The target is bacterial 2-C-methyl-D-erythritol 2,4-cyclodiphosphate synthase.

Target sequence: MIKVAIGQDSHRFEPEGSGKKLVLGGITIDGCPGLEGNSDADVVLHALTNAVSGITCVNILGEVADRMCREGITDSRAYLREALRHMKKEARILHVSISIEALRPKLSPHIERMRTSLAGLLGIEPGSIGITATTGEGLTEFGKGNGIFCTVILTADVPAE

Starting minibinder: SERIRQAEIANIQAVIAELEAMRQEVRASPAGTPEGKQRVIDQYNEDIDQLEALLERVRRRPQ

Structure prediction before any mutation:
Amino acid sequence: MIKVAIGQDSHRFEPEGSGKKLVLGGITIDGCPGLEGNSDADVVLHALTNAVSGITCVNILGEVADRMCREGITDSRAYLREALRHMKKEARILHVSISIEALRPKLSPHIERMRTSLAGLLGIEPGSIGITATTGEGLTEFGKGNGIFCTVILTADVPAE
Amino acid sequence: SERIRQAEIANIQAVIAELEAMRQEVRASPAGTPEGKQRVIDQYNEDIDQLEALLERVRRRPQ
């Protein structure tokens, strides 16, 4: 049975000079402030975590992730792995489509590294992960450079039962 | 097509190196419980293992 789910997340940039690293799709991107949050605030992994929860119907972001964060687990790879643990054993992620809205950083130089990082996390080929980015013509707070918005569509083949 | 394959290899190797550095940051951090830290380290190890397998598949591809 083919299931389709959507996930999204957004984070505001830290103030200039905060020193927090920007992490997107599990990789560090230099030359841009990090995102606000108690975790590493990887908005791509958070949106992907929510998309996986849309397949499993088990929410991880919120209370579960907050508890993990208070225990010192601030790496968003761990939140995604927790969501994936609720996938049925024979379920397969078929394709992941990721849309990022941001003025900064310029994302095109980093897309291949993000796809490779996500392929490792998901255990799928990089060719099954699409990433696109837009500034939205500067019409939103994200396009004005105040934060990053990410939407993920995920397709999975889930056993019936 | 050899050029595309070599670019893929270089990219996978670079991401593996970045994950190894992140894993070392977790090992060196005073934050968190030993159990929580080990869980994160194990997850980096699994991610790296999967990327090493991908690297081998790319290296073995016919040109």
């Amino acid at each position: 049975m083919i299931k389709v789910a959507i996930g999204q997340d957004s984070h505001r940039f830290e103030p200039e000079g905060s020193g927090k690293k920007l992490v997107l799709g599990g990789i560090t991107i230099d030359g841009c402030p990090g995102l606000e949050g108690n975790s590493d605030a990887d908005v791509v992994l958070h949106a992907l975590t929510n998309a996986v929860s849309g397949i499993t119907c088990v929410n991880i972001l919120g209370e579960v992730a907050d508890r993990m964060c208070r225990e010192g687990i601030t790496d968003s790879r761990a939140y995604l792995r927790e969501a994936l643990r609720h996938m049925k054993k024979e379920a397969r992620i078929l394709h992941v489509s990721i849309s990022i809205e941001a003025l900064r950083p310029k994302l095109s130089p980093h897309i291949e590294r993000m796809r490779t990082s996500l392929a490792g996390l998901l255990g799928i080929e990089p060719g099954s992960i699409g990433i696109t980015a837009t500034t939205g013509e500067g019409l939103t707070e994200f396009g004005k450079g105040n934060g990053i918005f990410c939407t993920v569509i995920l397709t999975a083949d889930v056993p019936a039962e | 097509s050899e050029r595309i394959r070599q670019a893929e290899i270089a990219n996978i190797q670079a991401v593996i190196a970045e994950l190894e550095a992140m894993r070392q940051e977790v090992r060196a951090s005073p934050a968190g419980t030993p159990e929580g830290k080990q869980r994160v380290i194990d997850q980096y190890n699994e991610d790296i293992d999967q990327l090493e397998a991908l690297l081998e598949r790319v290296r073995r591809r016919p040109q």

Every structure and effect described here is computed, not measured.

## Trial 1: E25Y+Y44F

In the binder's first helix, E25 forms a salt bridge with target K21. In its second, Y44 hydrogen-bonds to target D75 and lies against D75 and R77. With E25Y+Y44F in place, predicted binding falls far below that of the starting design, which remains the incumbent. The variant has no reliable placement on the target. Each mutation removes a polar link, and either loss could be responsible.

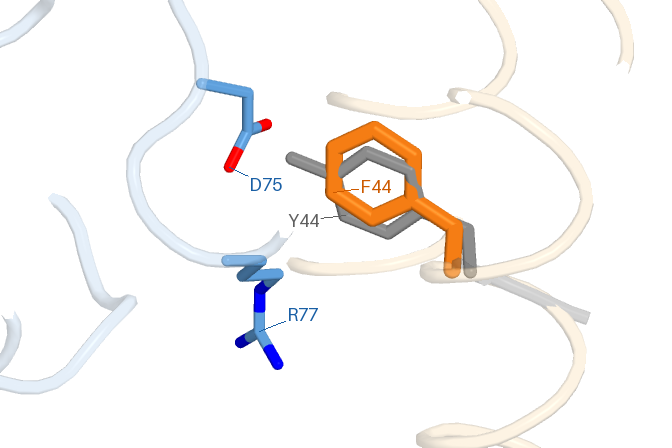
Y44F overlaid on the starting pose near D75 and R77, with the old side chain gray, the new one orange and target residues blue. Dashes in these pictures mark polar contacts in a single prediction; the discussion ignores those that don't recur across predictions.

## Trial 2: E46P

E46, midway along the second helix, rests against target R81 and pairs with its charge. The E46P variant's affinity is estimated to be lower than the incumbent's. Proline still touches R81, but the salt bridge is gone, as is the one from binder R39 to target E82. Proline lacks a backbone NH, so it probably disturbs the helix.

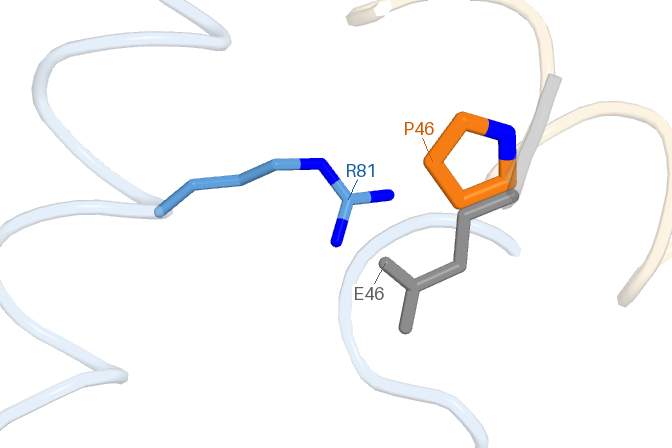
E46P beside target R81.

## Trial 3: R39Y

Binder R39 makes a salt bridge with target E82. R39Y seems to help predicted binding, and the variant becomes the incumbent. Tyrosine hydrogen-bonds to E82 while settling against target M68, I73 and A78. It likely suits this spot because the ring covers a nonpolar patch and the hydroxyl serves the polar edge.

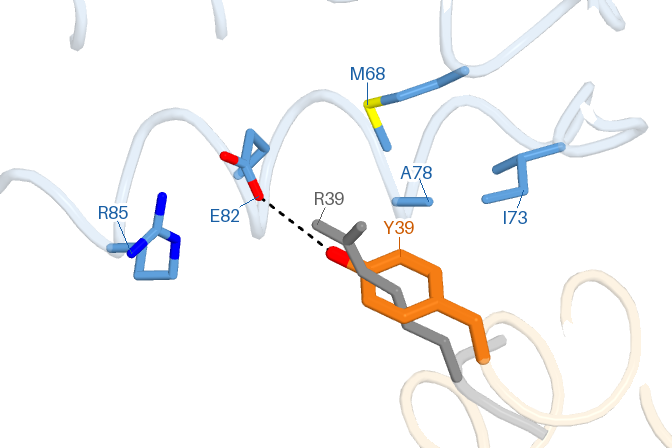
R39Y among target M68, I73, A78, E82 and R85.

## Trial 4: M22D+Q43W

M22, in the first helix, only grazes target V23, G26 and T28, while Q43 leans on target R81 and hydrogen-bonds to it. With M22D+Q43W, the target is expected to find the binder a far looser partner. No dependable pose emerges. Aspartate is poor at forming helices and tryptophan may be too bulky, but their effects cannot be separated.

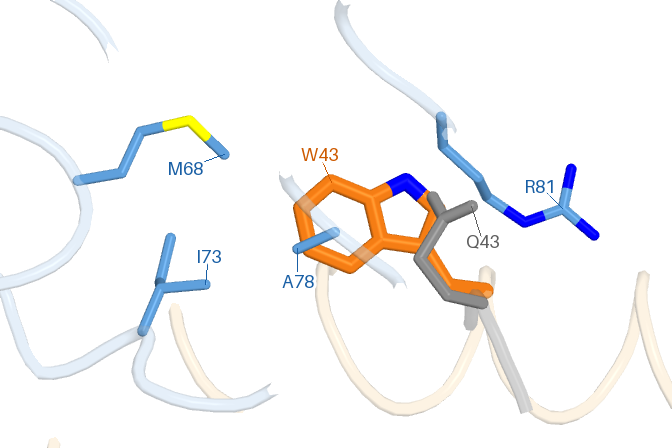
Q43W near target M68, I73, A78 and R81.

## Trial 5: Q43M+Q50N

Q43 has its hydrogen bond to target R81, and Q50, two turns along, sits against target G120. With Q43M+Q50N in place, the binder is predicted to outbind the incumbent, and both mutations are kept. Methionine spreads across target R77, A78 and R81, while asparagine adds a hydrogen bond to the G120 backbone. Either the wider packing or the new bond could account for the gain.

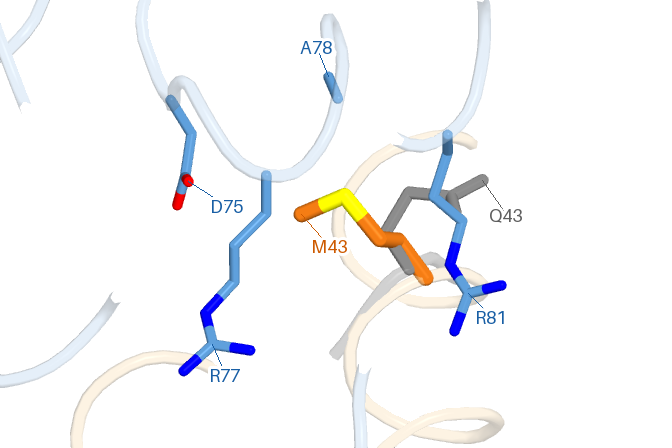
Q43M with target D75, R77, A78 and R81.

## Trial 6: E25R+M43Q

This pair reverses the charge of E25, the partner of target K21, and returns M43, which lies over target R77, A78 and R81, to glutamine. Estimated affinity is close to the incumbent's, so neither mutation is adopted. R25 just brushes target T28, and Q43 packs against R77, R81 and L121. Unless the effects cancel, neither the K21 salt bridge nor the methionine is essential.

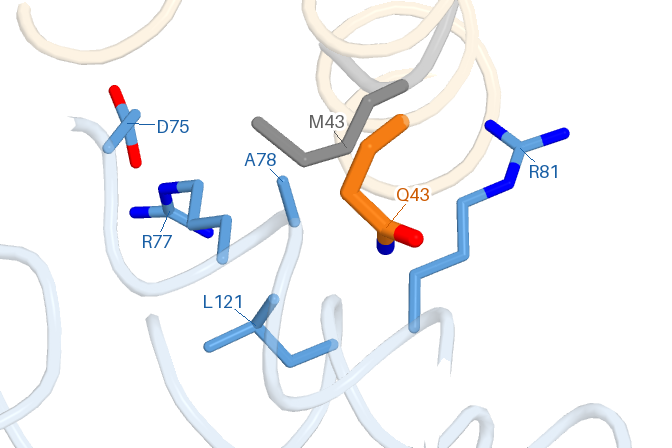
M43Q with target D75, R77, A78, R81 and L121.

## Trial 7: G36A+L51Y

G36, early in the second helix, hardly reaches target I73. Farther along, L51 contacts target T116 and G120. G36A+L51Y seems to improve modelled binding and gives a new incumbent.

The pose shifts. A36 now meets I73, and Y51 lies across target S117, G120 and L121, hydrogen-bonding to the S117 backbone. In the first helix, binder I12 gains contact with T116 as V15 loses it. Alanine may steady its helix and tyrosine may anchor this end, though neither is tested alone.

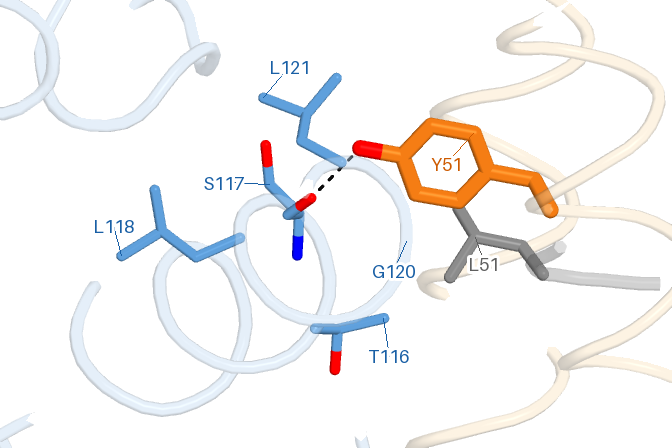
L51Y against target T116, S117, L118, G120 and L121.

## Trial 8: Y39L

Y39 covers target M68, I73 and A78, and now hydrogen-bonds to both R81 and E82. Given Y39L, the target is predicted to hold the binder more loosely. Leucine makes only glancing contact with I73. Being nonpolar is apparently not enough: tyrosine's reach and hydroxyl probably explain its edge over leucine.

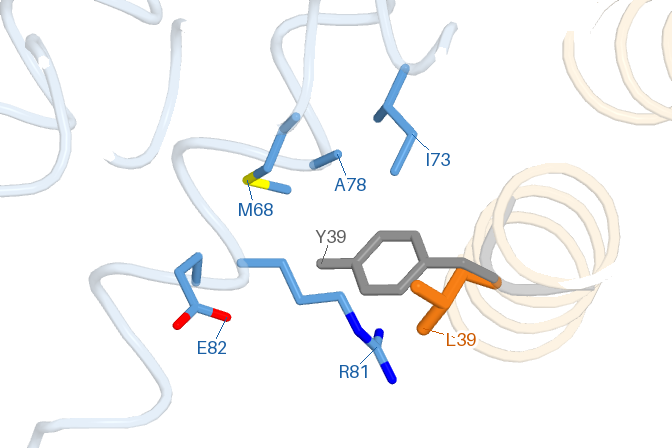
Y39L facing target M68, I73, A78, R81 and E82.

## Trial 9: E46Q

E46 still forms its salt bridge with target R81. With E46Q in place, the binder appears to match the incumbent in predicted binding, and E46 stays. Glutamine makes no lasting target contact, so the bridge seems to contribute little. That supports helix disruption as the explanation for the earlier proline result.

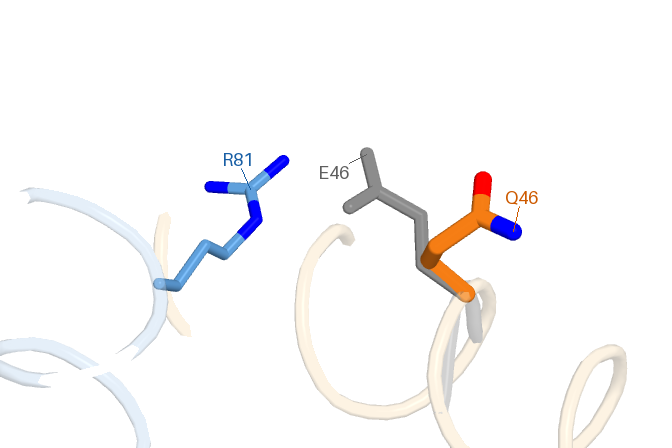
E46Q beside target R81.

## Trial 10: L19A+Y44R

L19, in the first helix, rests on target R77, and Y44 hydrogen-bonds to nearby target D75. The L19A+Y44R variant's affinity is estimated to be far below the incumbent's. Alanine loses steady contact with the target. Arginine forms a salt bridge with D75 but brings its positive charge close to R77. Repulsion, lost packing or both could outweigh the new bridge.

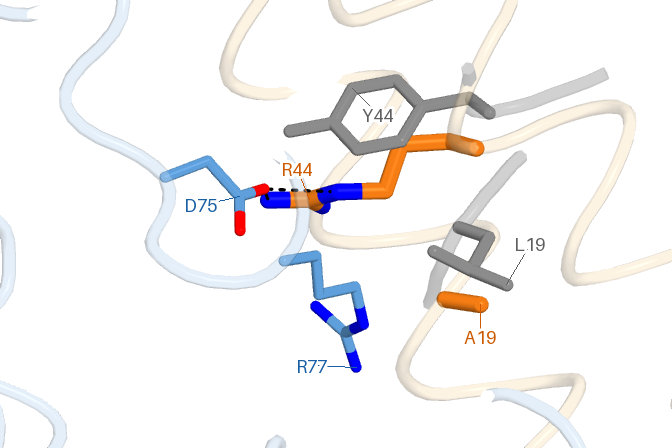
L19A+Y44R around target D75 and R77.

## Trial 11: Y44W+L54V

Y44 bonds to target D75, while L54, late in the second helix, nestles against target A119 and P126. Y44W+L54V seems to hurt predicted binding. Tryptophan keeps a hydrogen bond to D75, but valine merely skims target G120. Binder L19 also loses target R77, and Y39 its bond to target E82. Valine may be too short, or the larger ring may displace its neighbors.

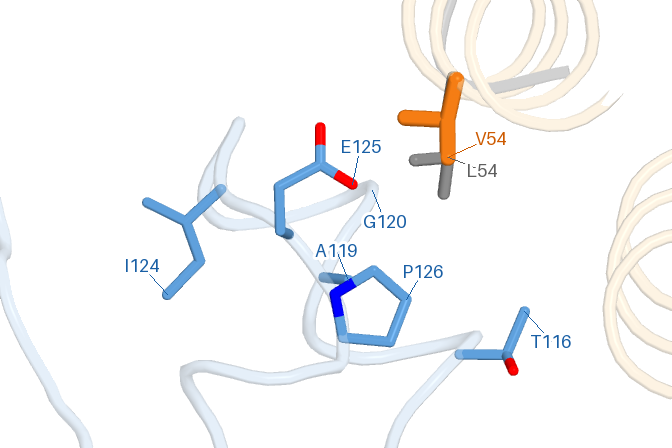
L54V near target T116, A119, G120, I124, E125 and P126.

## Trial 12: Y51T+L54K

Y51 spans target S117, G120 and L121, and L54 adjoins target A119 and P126. If Y51T+L54K is built in, the target is expected to find a much looser partner. Threonine makes no consistent contact, and lysine trades leucine's packing for a salt bridge with target E125. An exposed charge pair is probably poor compensation for removing two neighboring packing residues.

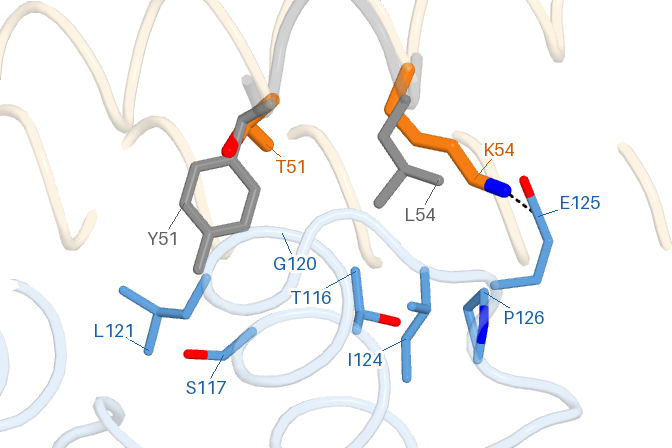
Y51T+L54K with target T116, S117, G120, L121, I124, E125 and P126.

## Trial 13: N11S+D47E

N11, in the first helix, contacts target R113 and T116. D47, in the second, lightly touches target R77 and L121. With N11S+D47E in place, the binder is predicted to underperform the incumbent. Serine retains only T116, while glutamate packs more fully against R77 and L121. Losing R113 may matter, but the contacts give no clear answer.

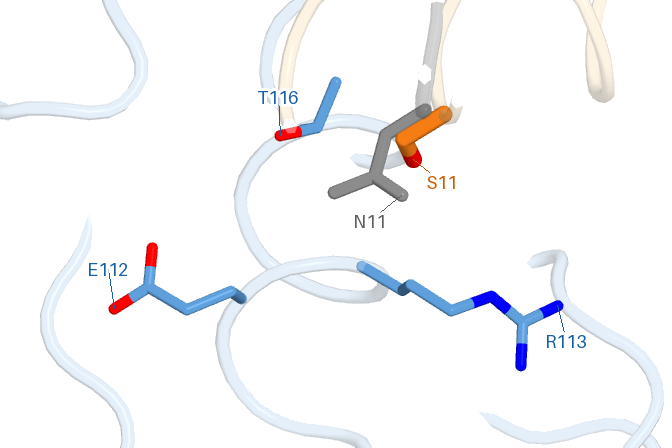
N11S near target E112, R113 and T116.

## Trial 14: N50H

In the incumbent's shifted pose, N50 only grazes target G120. The N50H variant's affinity is estimated to be lower than the incumbent's. Histidine touches G120 just as lightly, so the contacts do not explain the drop.

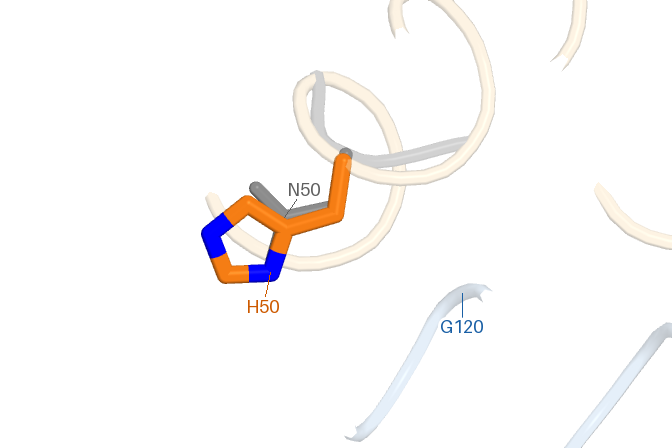
N50H beside target G120.

## Trial 15: E8D+N11K

E8, early in the first helix, brushes target T116 and P126, and N11 sits against target R113 and T116. E8D+N11K seems to weaken computed binding. Aspartate has no stable contact, lysine only skims target E112 and T116, and binder I12 loses T116. As in trial 13, replacing N11 costs the R113 contact, though again a second mutation clouds the cause.

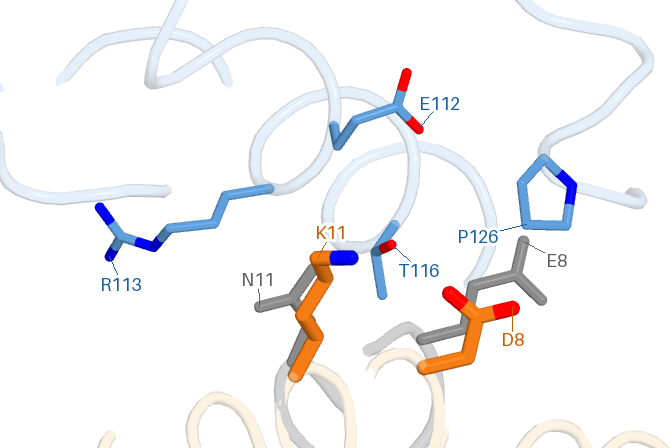
E8D+N11K near target E112, R113, T116 and P126.

## Trial 16: E46Y+Y51F

E46 pairs with target R81, and Y51's hydroxyl bonds to the backbone of target S117. With E46Y+Y51F, the target is predicted to find the binder a looser partner. Y46 leans on R81, and binder Y39 loses its bond to that residue. Phenylalanine keeps the packing on target S117, G120 and L121 but cannot make the hydrogen bond. Since E46's charge looked dispensable, the missing hydroxyl is a plausible cause, as is crowding by Y46.

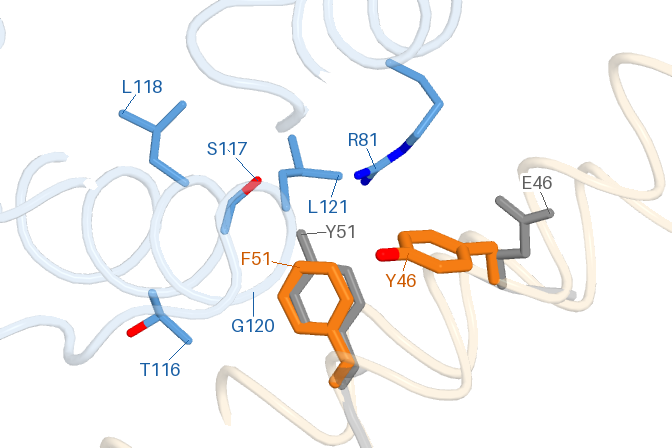
E46Y+Y51F with target R81, T116, S117, L118, G120 and L121.

## What this target wants

The best design is the one from trial 7. It carries G36A+R39Y+Q43M+Q50N+L51Y, has a confidently modelled interface and is predicted to bind far better than the start.

Final sequence: SERIRQAEIANIQAVIAELEAMRQEVRASPAGTPEAKQYVIDMYNEDIDNYEALLERVRRRPQ

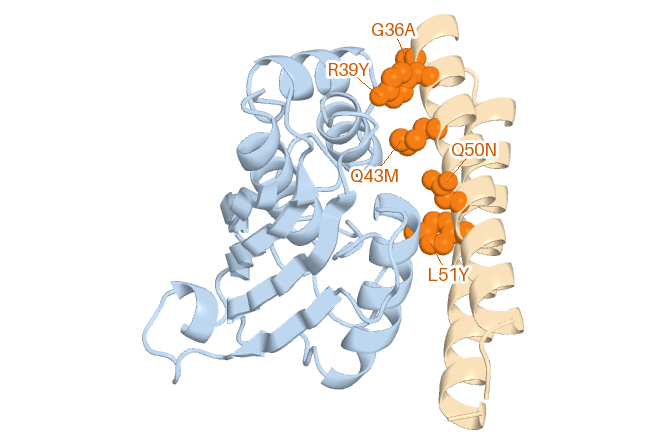
The final complex, with the target pale blue, the binder pale orange and side chains changed from the start as orange spheres.

The predictions favor a second helix that combines broad packing with hydrogen bonds. The clearest case is tyrosine at binder position 39, covering target M68, I73 and A78 while bonding to R81 and E82. Tyrosine also appears suited to position 51, over target S117, G120 and L121, with leucine at 54 against A119 and P126.

The models also favor keeping binder Y44 at target D75, L19 at R77 and N11 at R113, although that evidence comes from paired mutations. Alanine fits position 36, methionine or glutamine seems acceptable at 43, and asparagine is preferred to histidine at 50.

The salt bridges to target K21 and from binder E46 look optional. The predictions argue against proline within the helix, shrinking the packing residues, and giving up packing for a charge pair, especially one that puts a positive charge beside target R77.